Researcher: The target is homoserine dehydrogenase from a hydrothermal vent metagenome, possibly just one domain of it: MAMVKTRFKVVVLGLGRVGSTFLLKLSQIENVGIDIVAAVEKDSTALGHSIAESSNIPVYTNPREIVKLGEAIDIIFDLTGSAETRKLLRADLARAGNQHTVLVTEVMAHFIWNLMDEVGGLPDFHHDTGY

The starting design is a 69-residue minibinder: SKLGEKFIARVGRNLLSEPGKFPKSVRELLDDPEVLADLVENFEDAGQKEYAQIFRDRYEKVKKEQEAQ

Structure prediction before any mutation:
Amino acid sequence: MAMVKTRFKVVVLGLGRVGSTFLLKLSQIENVGIDIVAAVEKDSTALGHSIAESSNIPVYTNPREIVKLGEAIDIIFDLTGSAETRKLLRADLARAGNQHTVLVTEVMAHFIWNLMDEVGGLPDFHHDTGY
Amino acid sequence: SKLGEKFIARVGRNLLSEPGKFPKSVRELLDDPEVLADLVENFEDAGQKEYAQIFRDRYEKVKKEQEAQ
Repeated sequence: MAMVKTRFKVVVLGLGRVGSTFLLKLSQIENVGIDIVAAVEKDSTALGHSIAESSNIPVYTNPREIVKLGEAIDIIFDLTGSAETRKLLRADLARAGNQHTVLVTEVMAHFIWNLMDEVGGLPDFHHDTGY
Repeated sequence: SKLGEKFIARVGRNLLSEPGKFPKSVRELLDDPEVLADLVENFEDAGQKEYAQIFRDRYEKVKKEQEAQ
């Protein structure tokens, strides 16, 4: 009940196959309680660019650019499948003094998603996929 | 206290108290030790020590069951 009024400001890291599906599903589910304020993708040919554009979501090429957004970000969904990227981003957030933003993996994002979508689930994630 | 941390805690509460909110295929992920290890890391990072311990205990149980096979 109370969670319906709270909107989480989120960033999506990675707009490959998994990230694109995540963005598309967010755009289709009403009352999800999430505002996607940015995405990060270095590959200009990645599938999710068109979805981000149609939803007016700014796409950055370097994760450091979203660190500058600071504590406006509640959650970063790391859908890159890269533990190295996740470790580097955690270090950058700590270096910036950000103790607010939570960085979550693809697995946790899947469970968060299903909690928000009571009528259906996200597409199945494979815990070992890179994208 | 933090908004993101509270949301992660809500996931933990619902996984334990209201698992029916998740499809069966999603709940079955809790039988995969790699998934469980990842959840433990996320709960620890979000300051959710009680949930982290619960899923760590489940991880150990699942690992023992796989080793017995």

What does the site look like?

Modeller: All structures and binding changes here are computed predictions, not measurements. The site centres on a hydrophobic target helix bearing V107, M108, F111, I112 and L115, which all three binder helices touch. Nearby, the target offers F8 on a strand, polar T105 in a loop, and positively charged R86 and R90.

Researcher: What does D45->K do in the binder's third helix?

Modeller: It comes out behind the starting design in the prediction. D45 forms a salt bridge with target R90. The mutant has no reliable pose, but lysine would presumably turn that attraction into repulsion.

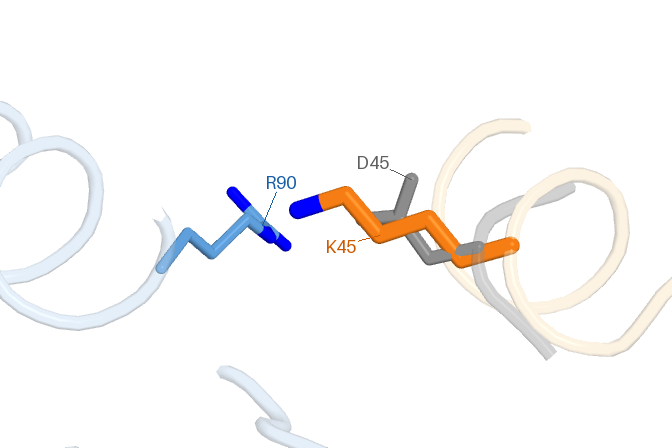
D45->K laid onto the earlier pose near target R90, with the old side chain gray, the new one orange and the target's residues blue. These views use one predicted model apiece and draw its polar contacts as dashes; a bond that most other predictions lack is treated as absent in the text.

Researcher: And L39->I + N42->H, in the same helix?

Modeller: That design is a far poorer predicted binder. L39 rests against target V107, M108 and F111, while N42 hydrogen-bonds to both the backbone and side chain of target T105. The new contacts are uncertain, and neither mutation can be blamed alone.

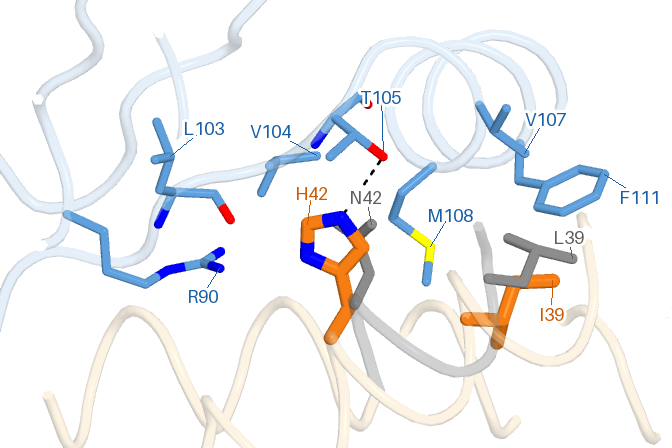
L39->I + N42->H near target T105, V107, M108 and F111.

Researcher: What about F7->R in the first helix?

Modeller: It is predicted to be very harmful. F7 nestles against target F8 and I112. Arginine's placement is unresolved, but its charge probably suits that oily patch poorly.

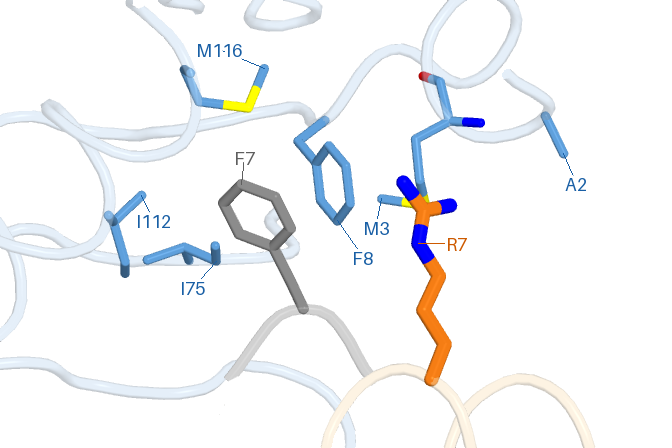
F7->R laid onto the earlier pose, near target F8, I75 and I112.

Researcher: How does E41->D fare in the third helix?

Modeller: It comes out about level in the prediction, so the starting design stays. E41 forms salt bridges with target R86 and R90, whereas the shorter aspartate only grazes R86. Those bridges seem to add little.

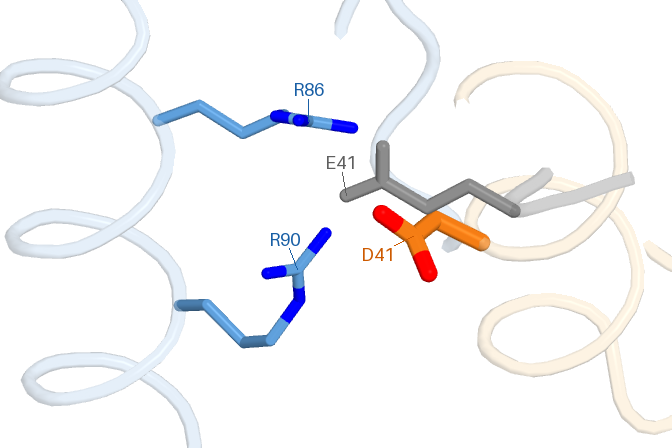
E41->D beside target R86 and R90.

Researcher: What happens with N42->V?

Modeller: It underperforms badly in silico, with no dependable pose. N42 lies against target T105 and M108, and valine's side chain cannot reproduce its hydrogen bonds to T105, which likely explains the drop.

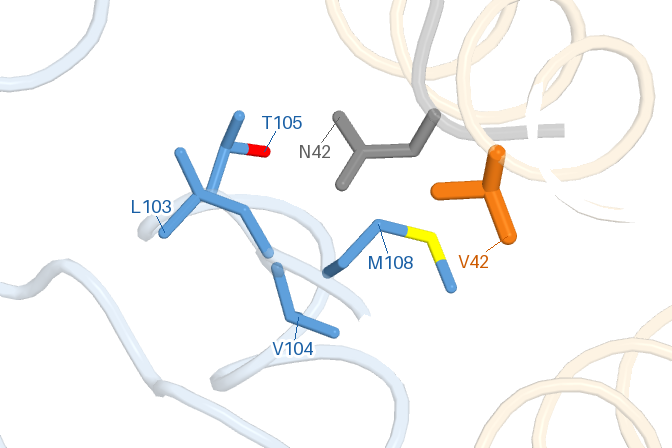
N42->V near target V104, T105 and M108.

Researcher: And K2->N + D38->E, in the opening loop and third helix?

Modeller: This pair comes out ahead in the prediction, giving the best design so far. Binder position 2 shifts its hydrogen bond from the backbone of target Q99 to that of H100. The longer E38 keeps the contact with target V107 and adds a hydrogen bond to T105. Either mutation, or both, could be responsible.

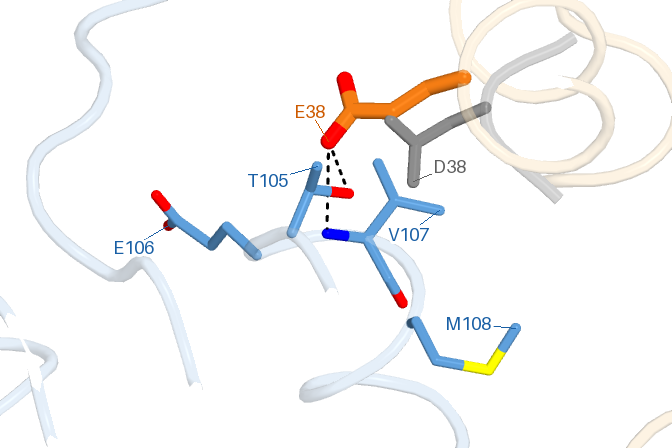
D38->E near target T105 and V107.

Researcher: From there, what does N2->T + F43->L do?

Modeller: It falls far behind in the prediction. Threonine preserves the hydrogen bond to target H100, but leucine in the third helix hardly reaches target M108, which F43 leans on. Lost packing is a plausible cause, though the mutations are not separated.

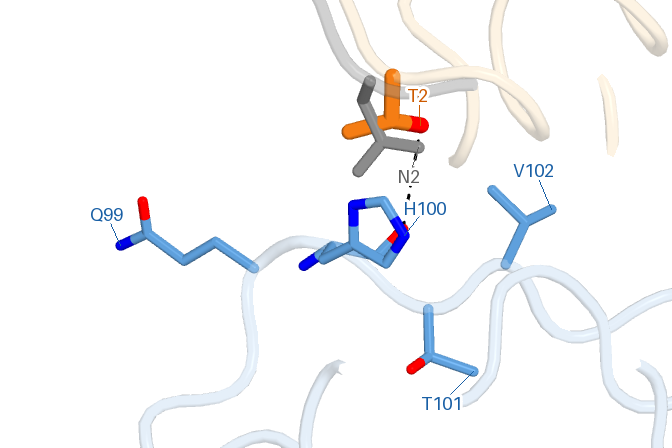
N2->T near target Q99 and H100.

Researcher: What about K6->M + F7->K in the first helix?

Modeller: By the model, that design is much less likely to bind. K6 has no steady target contact, while F7 now sits among target F8, I75, I112 and L122. No clear pose emerges, but the result fits the earlier suggestion that this patch disfavors positive charge.

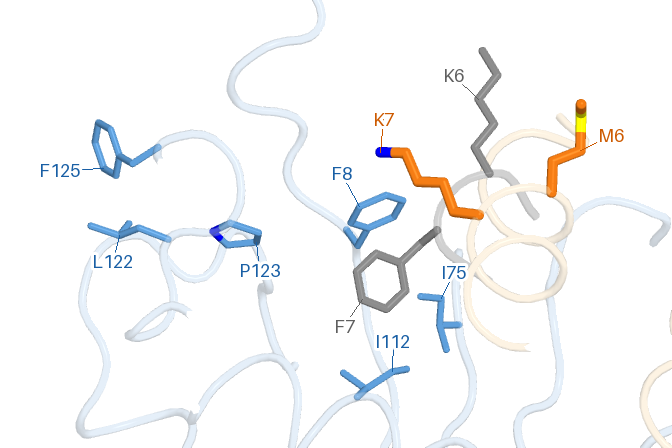
K6->M + F7->K near target F8, I75, I112 and L122.

Researcher: How about E38->W + A46->V in the third helix?

Modeller: Together they are predicted to be very harmful. E38 hydrogen-bonds to target T105, and A46 just brushes target V102. Losing that bond or adding bulk might matter, but the mutant cannot be placed well enough to tell.

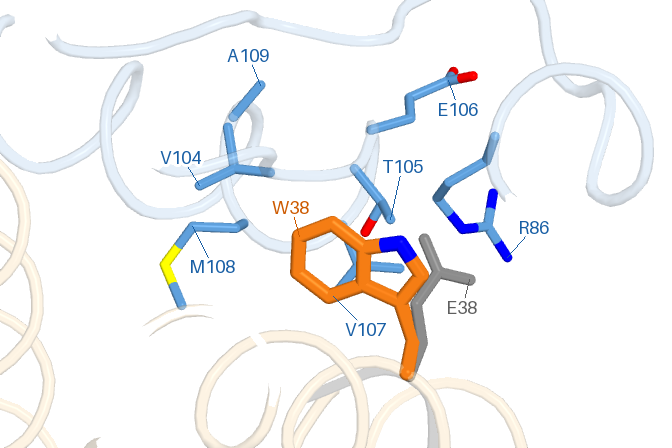
E38->W laid onto the earlier pose, near target T105, E106 and V107.

Researcher: And K6->L + N42->T?

Modeller: The design underperforms by a wide margin in silico, and its pose is uncertain. K6 has no stable contact to lose. Threonine is polar, but may be too short to reach target T105 as N42 does.

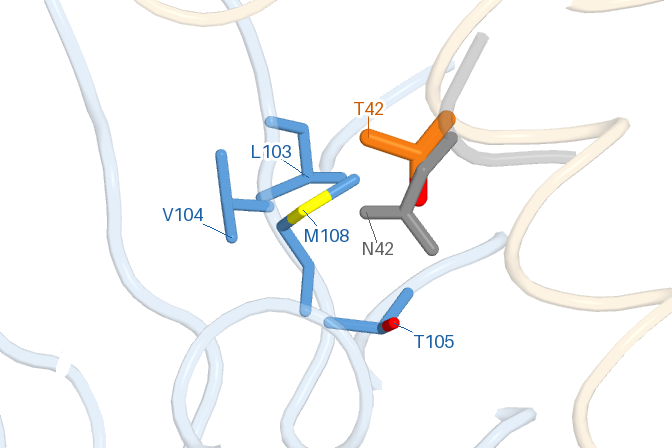
N42->T near target V104, T105 and M108.

Researcher: What does N14->S + N42->R give?

Modeller: It gives a much poorer predicted binder, with no trustworthy pose. N14, in the first helix, only skims target L115, whereas N42 fits against target V104, T105 and M108. Arginine may be too large there, although serine could also contribute.

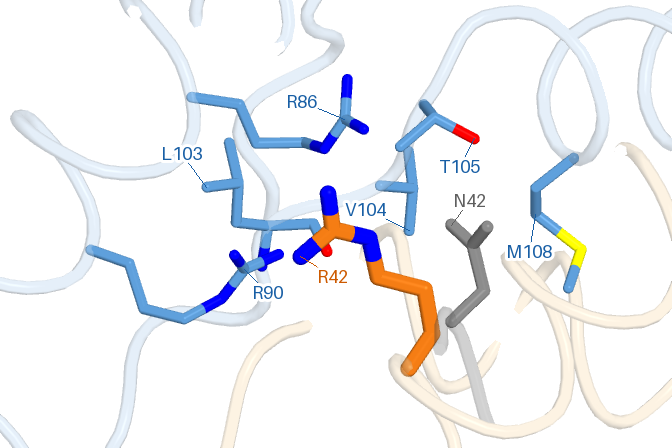
N42->R laid onto the earlier pose, near target R90, V104, T105 and M108.

Researcher: What about N14->L + F22->L?

Modeller: This outperforms the best design so far in silico, and both mutations carry forward. L14 settles against target L115, plausibly a better hydrophobic match. In the binder's following loop, L22 gives up phenylalanine's contacts with target F111 and N114 and scarcely meets L115. Meanwhile, binder P23 gains contact with target E118, and binder S25 gains a hydrogen bond to target N114. The credit belongs to the pair.

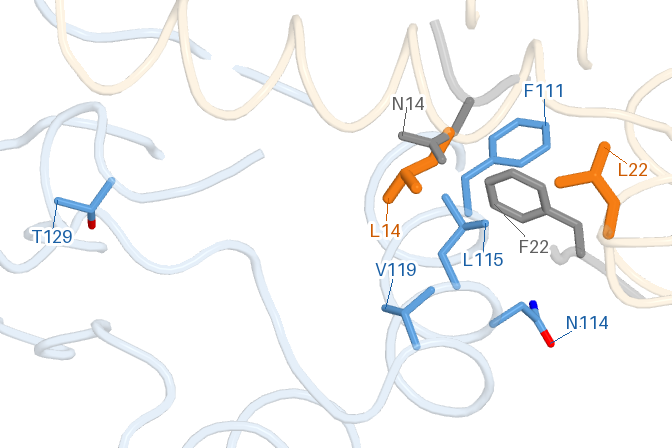
N14->L + F22->L near target F111, N114 and L115.

Researcher: How does E5->D fare in the first helix?

Modeller: It comes out behind in the prediction. Both side chains only graze target V102. Binder N42 loses its packing against target T105, but the contacts offer no clear explanation.

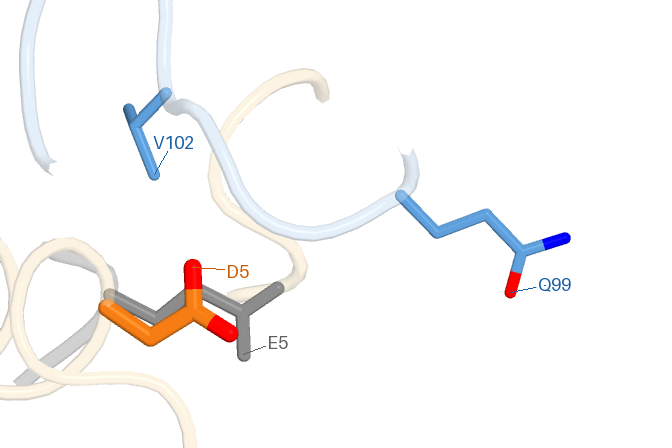
E5->D near target Q99 and V102.

Researcher: And R10->Y, further along that helix?

Modeller: It is predicted to be harmful. Both residues lie against target P123 and F125, but the hydrogen bond moves from the backbone of target D124 to that of P123, and binder N42 again loses packing against T105. Arginine's charge may better suit this acidic target loop.

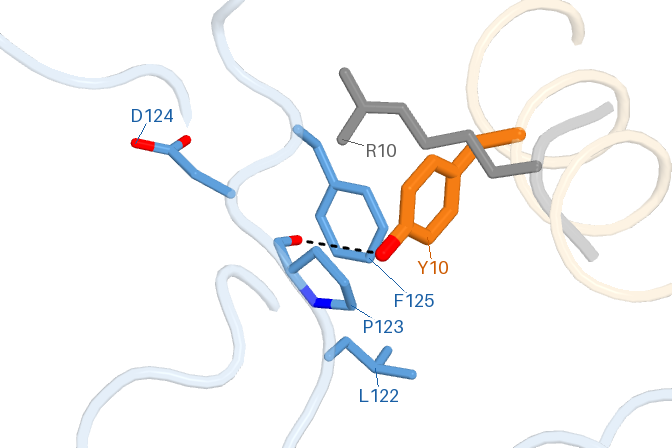
R10->Y near target P123, D124 and F125.

Researcher: What happens with D45->E?

Modeller: It yields a better predicted binder, now the best design so far. Glutamate keeps the salt bridge with target R90 and also reaches target L103, so extra length with the same charge seems useful. Binder N42 loses packing against T105 here too, suggesting that this loss alone does not explain the previous two results.

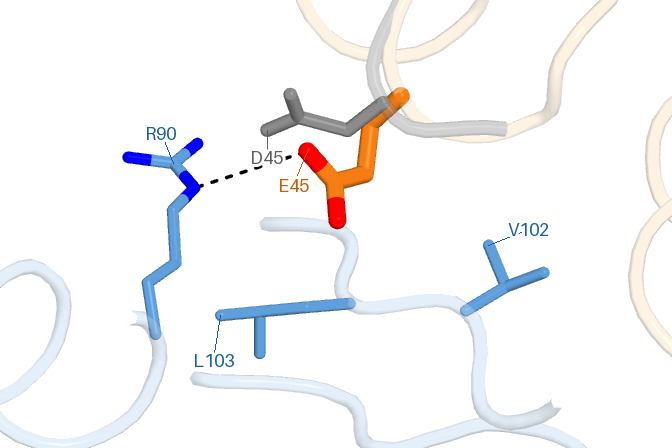
D45->E near target R90 and L103.

Researcher: What about L3->Y + N42->V?

Modeller: That design is far less likely to bind, by the model. In the first helix, tyrosine keeps contact with target F8 but trades target T6 and D74 for K5. V42 still touches target V104 and M108, yet makes no hydrogen bonds to T105. Binder R10 also loses its bond to target D124, and binder F43 its contact with M108. Given valine's earlier result alone, packing at position 42 appears insufficient.

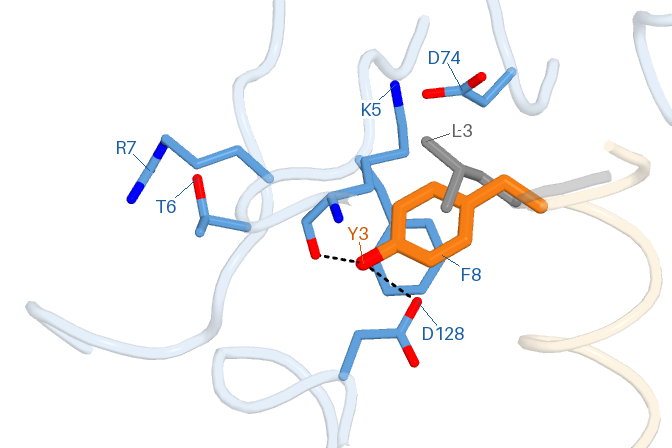
L3->Y near target K5, T6, F8 and D74.

Researcher: And N42->Q + E45->D?

Modeller: The pair lands far behind in the prediction. Q42 hydrogen-bonds to the backbones of target L103 and T105 but misses the T105 side chain. D45 keeps the bridge to target R90 and loses L103. Elsewhere, binder L39 shifts from target V107 to M108, while binder I8 and V26 lose target V104 and L115, respectively. Undoing the helpful glutamate probably costs something, and the longer amide may displace the binder.

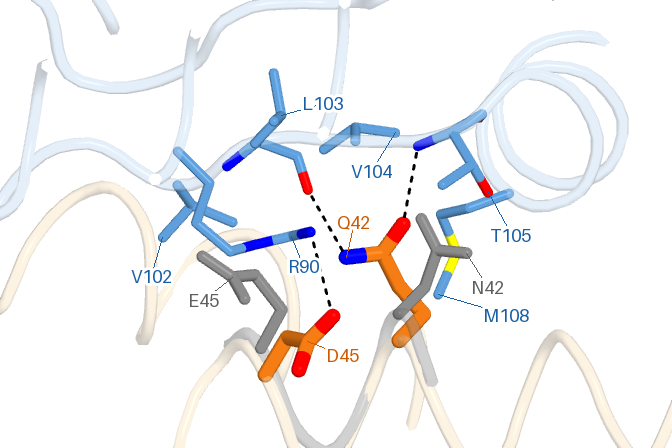
N42->Q + E45->D near target R90, L103, T105 and M108.

Researcher: Which design is best overall?

Modeller: The one carrying K2->N + N14->L + F22->L + D38->E + D45->E. It is a far better predicted binder than the start, with a confidently modelled interface: SNLGEKFIARVGRLLLSEPGKLPKSVRELLDDPEVLAELVENFEEAGQKEYAQIFRDRYEKVKKEQEAQ

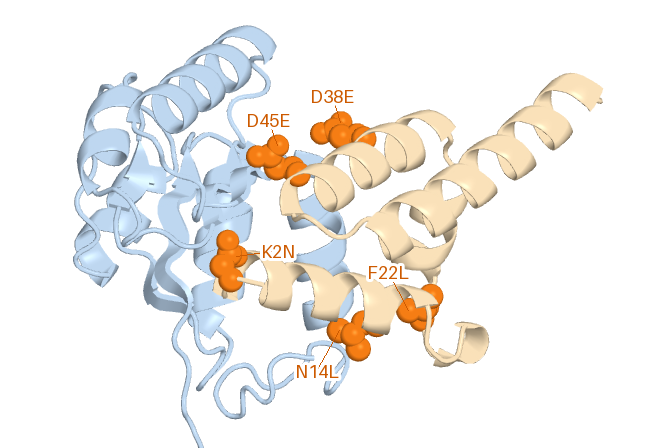
The final complex, with the target pale blue, the binder pale orange and side chains that differ from the start as orange spheres.

Researcher: So what does this target want from a binder?

Modeller: The predictions favor a hydrophobic face with closely fitted polar contacts. Binder F7 fills the patch around target F8 and I112. Binder I8, V11 and F43 cover target M108, while binder L15, V26, L29, L30, V35 and L39 surround target F111.

Asparagine is favored at binder position 42, bonding to both the backbone and side chain of target T105. Every design replacing it falls far behind, though only valine appears alone. Glutamate is preferred at 45, facing target R90, and arginine over tyrosine at 10, where it ends up bridging to target D128. Binder N2 with E38, and L14 with L22, are favored as pairs, while position 41 tolerates a shorter acid.

The predictions argue against positive charge at binder positions 7 and 45, aspartate at 5, replacing N42 and, less certainly, shrinking F43.